A tryptophan on a strand of the Parolsenella ribosome silencing factor is the landmark of this site, which also takes in hydrophobic helix residues and a loop bearing an aspartate. The binder is a nanobody, numbered sequentially rather than by an antibody scheme. All structures and binding effects here are inferred by computation, not observed.

Target sequence: MTQPMDVAREAALAADAKKATDIVALDVRGLSDVADAIVVCTAANSRLASSVVDEVEDRLRSRFGLSALSVTGENDGPWVLADFGDVLVHVFSPEGRDYYRIERLWGDAPAIDVAFED

Starting nanobody: QVQLQESGGGLVQAGGSLRLSCTVSGRNLIFSSTGWFRQAAGKGREFVAAMDWLYGIKYHTDSVKGRFTISKDSAKNTMYLQMNSLKPEDTAVYYCAHRVGYGDGRSEGEYDNWGQGTQVTVSS

Computed backbone of the complex, before any changes:
Amino acid sequence: MTQPMDVAREAALAADAKKATDIVALDVRGLSDVADAIVVCTAANSRLASSVVDEVEDRLRSRFGLSALSVTGENDGPWVLADFGDVLVHVFSPEGRDYYRIERLWGDAPAIDVAFED
Amino acid sequence: QVQLQESGGGLVQAGGSLRLSCTVSGRNLIFSSTGWFRQAAGKGREFVAAMDWLYGIKYHTDSVKGRFTISKDSAKNTMYLQMNSLKPEDTAVYYCAHRVGYGDGRSEGEYDNWGQGTQVTVSS
């Protein structure tokens, strides 16, 4: 069985590989009715947001055989959500991340330890 | 921009249960939260519970943990507060409140849309 925490780590690594910033992976088991993990990151522009989503999809498919159930939002909008079931991956514009105060979401959720490339 | 309609209040004996509902009308609820506050006679409004519409992250004040459960039906844009093991000190007007974005979700100042309130009375 694919472990949600491993999926979240891979998604975070994929986002990092495509130069997303402010990448946070959260363990939300016991807090969320919807998911086991949330990955949040920031992409500087819509082209980068598309690149991040494509890389996340590619890596999760290659490594876990996992495809997104849906990808919602517009590349030119303030966010894109890639829904992988137990793991939700969000890519925000800098403006969207600031407007919605996404950093406030993880006050009670433990961070998932992700070993980013040096 | 959103409108809130509470229902489900009433009179109940101690140890009993009630379920409050809050239907939220308006635009897209993504990255927003709906919660419940209560105000007993002569007191300030205090946080009870809240939940965001996208991630389902739940918050409860300590005095209601284990007795109250917040939940949602996204298809009906409705947030529920199931109140079990009710005590006379739970007597209050219960308000549904809504906010866009994330902040200190326990602070009433973060919420900019409020319902009219529904009375919950718990008799001893």
């Amino acid at each position: 069985m694919t472990q949600p925490m491993d999926v979240a780590r891979e998604a975070a690594l994929a986002a990092d590989a495509k130069k997303a910033t402010d990448i946070v992976a959260l363990d939300v088991r016991g807090l969320s009715d919807v998911a086991d993990a949330i990955v949040v990151c920031t992409a500087a522009n819509s082209r980068l947001a598309s690149s991040v989503v494509d890389e996340v999809e590619d890596r999760l498919r290659s490594r876990f055989g996992l495809s997104a159930l849906s990808v919602t939002g517009e590349n030119d909008g303030p966010w894109v959500l890639a829904d992988f079931g137990d793991v939700l991956v969000h890519v925000f514009s800098p403006e969207g991340r600031d407007y919605y105060r996404i950093e406030r979401l993880w006050g009670d959720a433990p961070a998932i330890d992700v070993a980013f490339e040096d | 921009q959103v409108q809130l309609q509470e229902s489900g209040g009433g009179l109940v004996q101690a140890g009993g249960s009630l379920r409050l509902s809050c239907t939220v009308s308006g635009r897209n609820l993504i990255f927003s939260s709906t919660g419940w506050f209560r105000q007993a006679a002569g007191k300030g409004r205090e946080f009870v519970a809240a939940m965001d519409w996208l991630y389902g992250i739940k918050y409860h004040t300590d005095s209601v943990k284990g007795r109250f459960t917040i939940s949602k039906d996204s298809a009906k844009n409705t947030m529920y507060l199931q109140m079990n093991s009710l005590k006379p000190e739970d007597t209050a007007v219960y308000y549904c409140a809504h906010r866009v974005g994330y902040g200190d979700g326990r602070s009433e100042g973060e919420y900019d849309n409020w319902g009219q309130g529904t009375q919950v009375t718990v008799s001893s």

At the start, CDR1 rests on that tryptophan, target Trp79. CDR2 reaches from the target's Asp33 loop to His90, and CDR3 lies along target Tyr100 to Leu105.

## Variant 1

Binder mutations Gly56Asn and Tyr102Lys together leave predicted binding about the same. In CDR3, Tyr102 makes a backbone hydrogen bond with target Tyr100 and leans on Ile102 and Leu105, whereas lysine finds no lasting partner. In CDR2, Asn56 gains a hydrogen bond to target Asp33, though binder Lys58 loses its salt bridge there. Gains and losses may cancel, and neither mutation is kept.

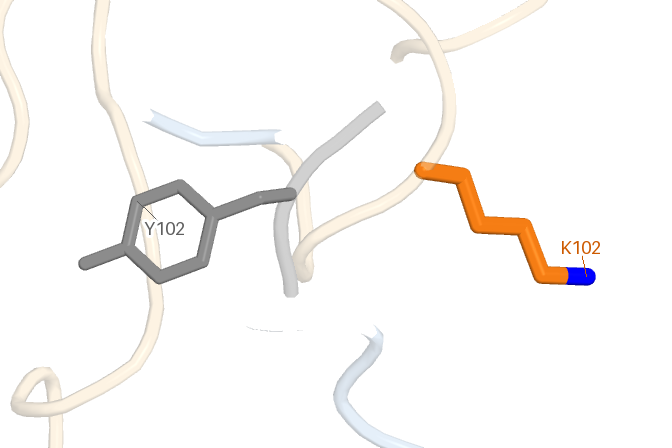
Tyr102Lys with the old binder laid onto the new pose, the old side chain gray and the new orange; target residues, otherwise blue, are too distant to appear. Only one of the repeated predictions is pictured each time, with dashes for its possible hydrogen bonds; the description keeps to bonds found in a majority of the models.

## Variant 2

With Tyr102Gln alone, predicted binding is weaker. The variant has no reliable modelled pose, so the explanation rests on the old contacts: glutamine probably cannot replace the ring's cover of target Ile102 and Leu105.

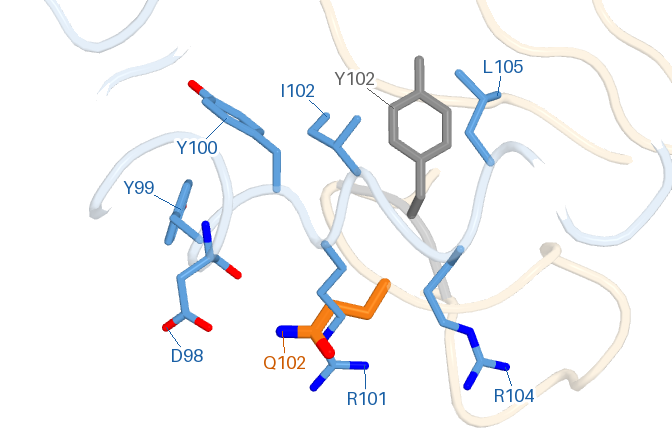
Tyr102Gln laid onto the earlier pose, near target Tyr100, Ile102 and Leu105.

## Variant 3

Phe31Asp, in CDR1, is disfavored by the calculation. The phenylalanine sits among target Trp79, His90, Phe92 and Tyr100. No dependable pose emerges with aspartate, whose short, charged side chain plausibly suits these rings poorly.

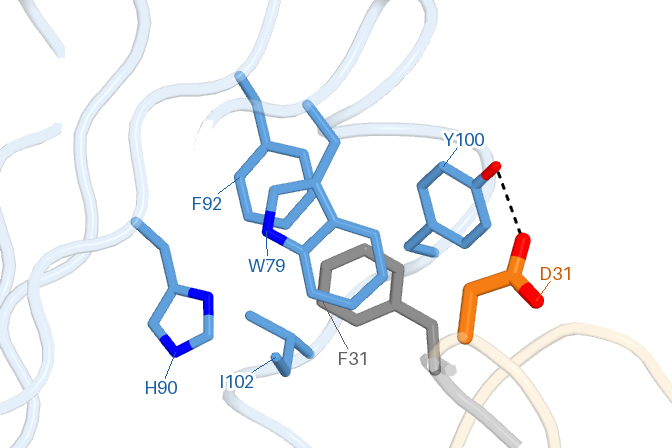
Phe31Asp among target Trp79, His90, Phe92 and Tyr100.

## Variant 4

Phe31Trp is predicted to diminish binding. The nanobody cannot be placed with confidence, although the side chain remains aromatic. The larger indole may not fit between target Trp79, Phe92 and Tyr100.

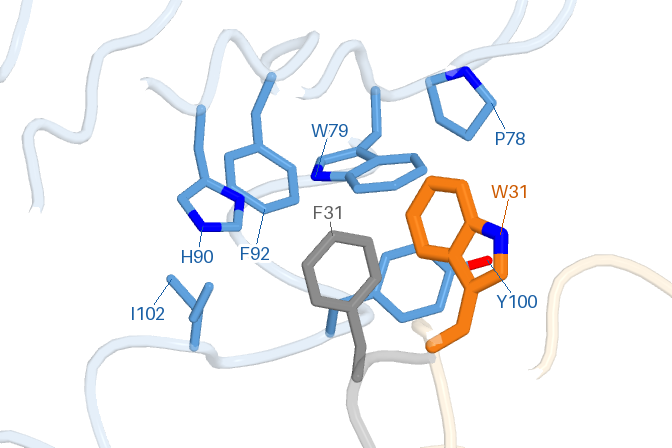
Phe31Trp beside target Pro78, Trp79, Phe92 and Tyr100.

## Variant 5

Gly101Ala, in CDR3, is predicted to be harmless, without benefit. Both residues only graze target Tyr100, but the pose shifts. CDR1 picks up target Thr72 and Gly73, while binder Ile30 leaves target Trp79 and binder Phe31 leaves target His90 and Phe92. The trade appears roughly even.

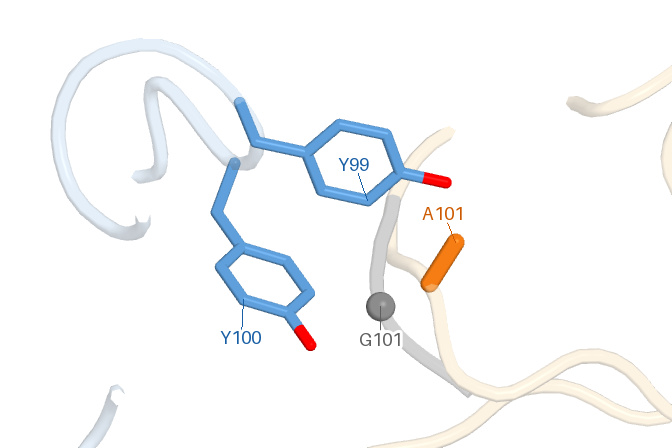
Gly101Ala near target Tyr99 and Tyr100, with the old binder laid onto the new pose.

## Variant 6

Tyr102Arg is expected to reduce affinity. No trustworthy pose is available. As with glutamine, a flexible polar side chain seems a poor substitute for the ring against target Ile102 and Leu105 when nothing else changes.

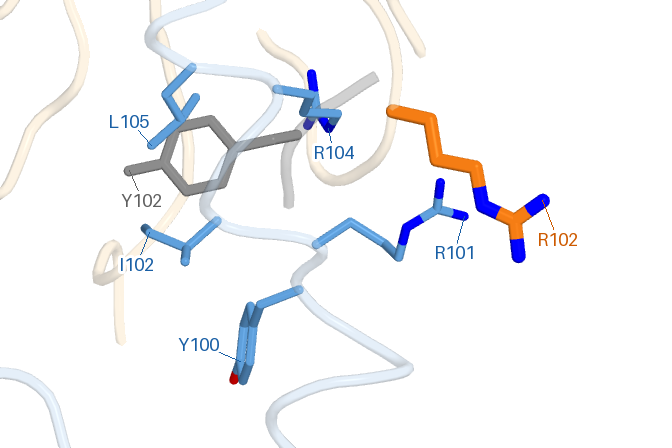
Tyr102Arg alongside target Tyr100, Arg101, Ile102, Arg104 and Leu105.

## Variant 7

For Phe31Leu, predicted binding is essentially unchanged. Leucine keeps contact with target Trp79, Phe92 and Tyr100 but not His90, suggesting that hydrophobicity and moderate size matter more here than aromaticity.

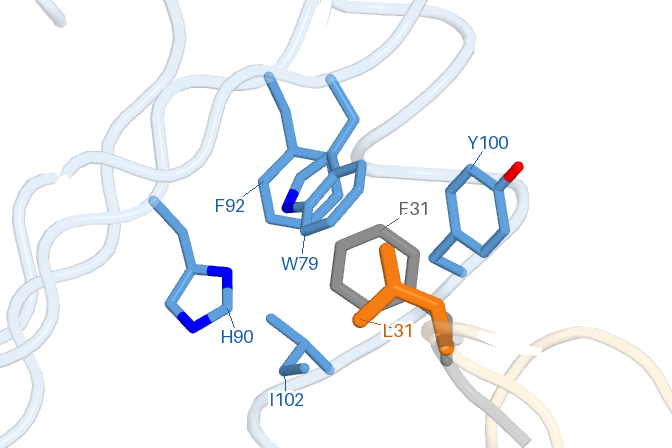
Phe31Leu with target Trp79, His90, Phe92 and Tyr100.

## Variant 8

The calculation is indifferent to Ile30Leu, in CDR1. Either isomer lies against target Trp79, so the branching seems unimportant. The starting design is still the running best.

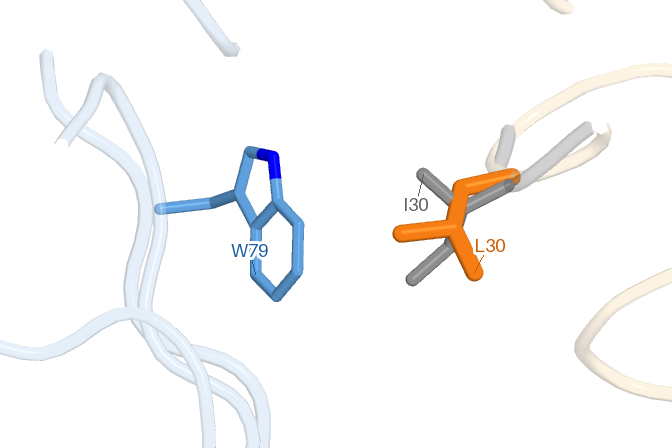
Ile30Leu next to target Trp79.

## Variant 9

Met51Arg with Tyr102Gln is predicted to boost binding, and the pair becomes the running best. In CDR2, Met51 merely touches target Asp33, whereas Arg51 forms a salt bridge with it. Binder Gln102 gives up the tyrosine's contacts and only brushes target Arg104. Since Tyr102Gln alone is disfavored, the gain probably comes from arginine pairing with the acidic loop.

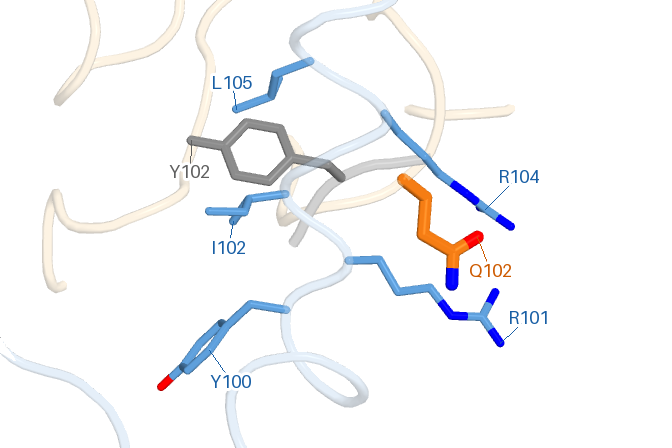
Tyr102Gln near target Tyr100, Ile102, Arg104 and Leu105.

## Variant 10

Combining Phe31Tyr and Ile57Asn makes predicted binding much weaker. The pose becomes uncertain. Tyrosine brings a hydroxyl to the target's aromatic cluster, and asparagine replaces a hydrophobic CDR2 side chain resting on target Val28, Leu31 and Ser32. Either or both could be responsible.

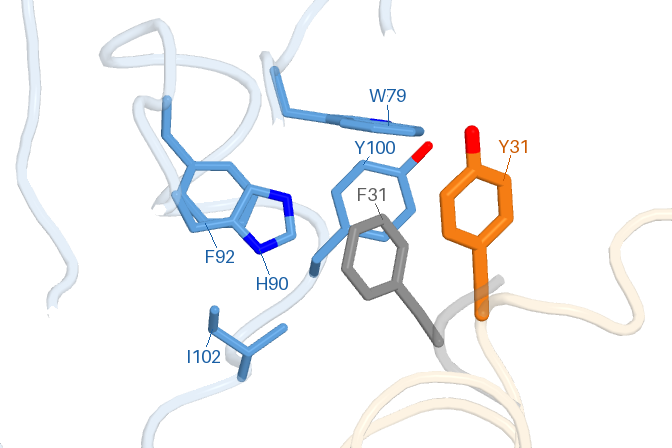
Phe31Tyr laid onto the earlier pose, among target Trp79, His90, Phe92 and Tyr100.

## Variant 11

Gly56Thr is strongly disfavored by the calculation. In the running best, this glycine's backbone hydrogen-bonds to the backbone of target Asp33; with threonine, no convincing pose is found. Asparagine is tolerated here in variant 1, on a different background, so the trouble may be threonine's branching close to the main chain.

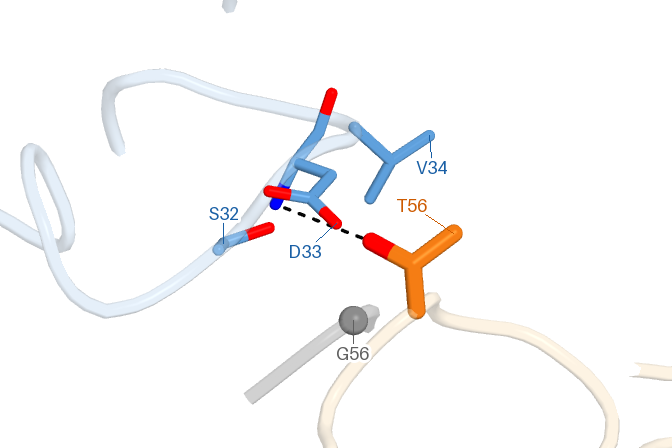
Gly56Thr beside target Ser32, Asp33 and Val34.

## Variant 12

Tyr55Phe, in CDR2, is expected to enhance affinity and is carried forward. Tyrosine hydrogen-bonds to target His90 and contacts Ile38 and Leu105. Phenylalanine loses that bond, keeps the backbone bond to target Ser32, and nestles among Ile38, Val40, His90, Ile102, Leu105 and Trp106. This largely nonpolar pocket apparently rewards fuller packing over the hydroxyl. Binder Asn28 also gains a hydrogen bond to target Tyr100, and binder Leu54 reaches target Trp79.

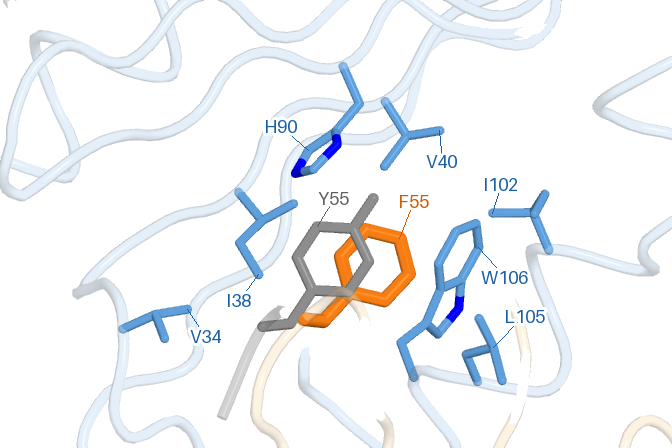
Tyr55Phe among target Ile38, Val40, His90, Ile102, Leu105 and Trp106.

## Variant 13

With Arg99Gln, in CDR3, predicted binding is much stronger, giving a new running best. Arginine only skims target Arg104, and glutamine has no consistent target contact, so direct contacts do not explain the size of the gain. Relief of repulsion between the two arginines is one possibility. Elsewhere, binder Ile57 gains contact with target Leu31 and Ser32, and binder Asp104 with target Gly107.

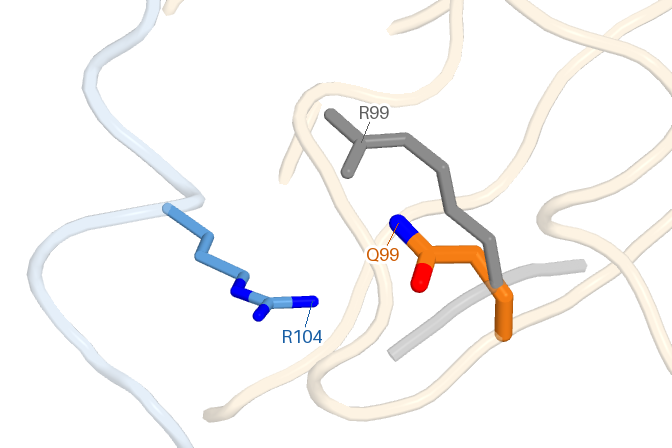
Arg99Gln near target Arg104.

## Variant 14

Asn28Gln, in CDR1, has little effect on predicted binding and is not kept. Asparagine touches and hydrogen-bonds to target Tyr100, while glutamine does neither. That bond therefore seems to contribute little.

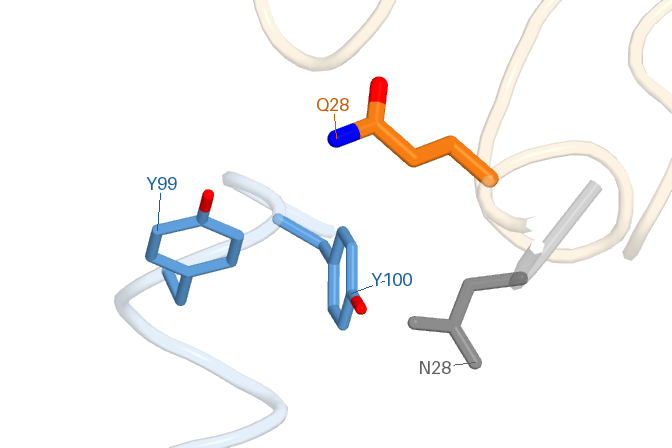
Asn28Gln beside target Tyr99 and Tyr100.

## Variant 15

Leu54Met together with Phe55Tyr is predicted to be very harmful. Binder Leu54 spans target Trp79, His90, Ile102 and Leu105, but methionine meets only Leu81 and His90. Binder Tyr55 regains its bond to target His90 while losing Val40, Ile102 and Trp106. Poorer hydrophobic packing is the likely cost, though each mutation's share is unknown.

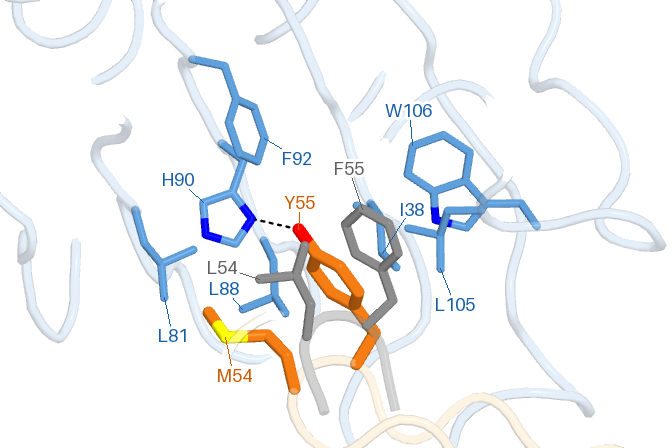
Leu54Met and Phe55Tyr with target Ile38, Leu81, His90 and Leu105.

## Variant 16

Phe31Asn plus Phe55Arg is expected to reduce affinity sharply. No credible pose remains. Two rings in nonpolar surroundings give way to an amide and a charge, both costly to remove from water, which may explain the combined loss.

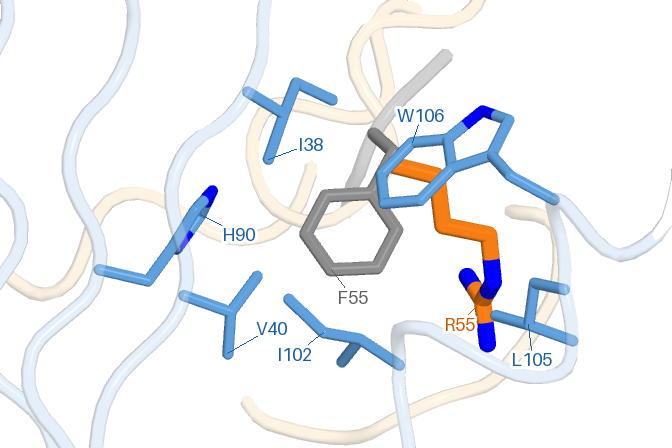
Phe55Arg among target Ile38, Val40, His90 and Trp106.

## Variant 17

Predicted binding is weaker with Asp52Leu, in CDR2. Aspartate scarcely reaches target Leu105 and leucine packs against it, while binder Asp104 loses contact with target Gly107. These changes do not clearly explain the result; an added hydrophobic contact is no guarantee of a gain.

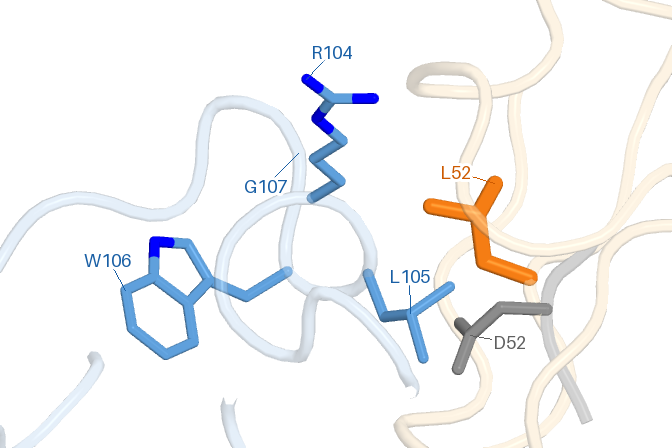
Asp52Leu near target Arg104, Leu105, Trp106 and Gly107.

## Variant 18

Gly101Asp and Gly103Glu, both in CDR3, are jointly disfavored by the calculation. Like the glycines, the acids make only glancing contact, forming no salt bridge with target Arg101 or Arg104. Binder Asp104 also loses its contact with target Gly107. The loop may need the flexibility of one or both glycines.

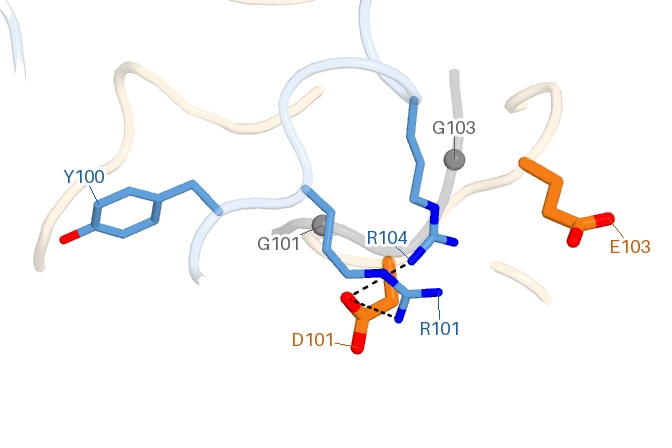
Gly101Asp and Gly103Glu beside target Tyr100, Arg101 and Arg104.

## The resulting design

The overall best is variant 13, carrying Met51Arg, Tyr55Phe, Arg99Gln and Tyr102Gln. Its predicted binding is much stronger than the starting design's, and its interface is modelled with confidence.

Final sequence: QVQLQESGGGLVQAGGSLRLSCTVSGRNLIFSSTGWFRQAAGKGREFVAARDWLFGIKYHTDSVKGRFTISKDSAKNTMYLQMNSLKPEDTAVYYCAHQVGQGDGRSEGEYDNWGQGTQVTVSS

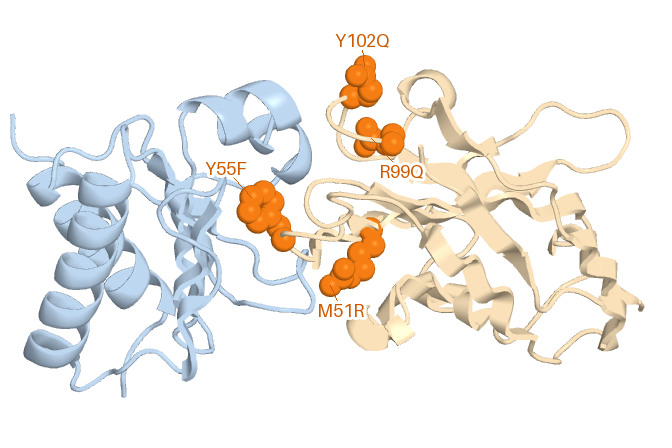
The whole final complex, with the target pale blue, the binder pale orange and the side chains that differ from the start as orange spheres.

## What the target wants

The predictions favor an interface centred on CDR2. Binder Phe55 fills the pocket around target Ile38, Val40 and Trp106, flanked by the binder's hydrophobic Leu54 and Ile57. Target Asp33 is best met by positive side chains, binder Arg51 and Lys58, with binder Gly56 bonding to its backbone. In CDR1, the target's Trp79 cluster suits medium-sized nonpolar residues: isoleucine or leucine at position 30, and phenylalanine or leucine at 31. In CDR3, glutamine is preferred to arginine at 99, and binder Arg106 pairs with target Asp108, though that contact is untested.

The calculations argue against aspartate or tryptophan at binder position 31, a hydroxyl on the ring at 55, threonine at 56 and leucine at 52. They also disfavor replacing binder Tyr102 with glutamine or arginine without a compensating change. Evidence against asparagine or tyrosine at 31, methionine at 54, arginine at 55, asparagine at 57 and acids at 101 and 103 comes only from paired mutations.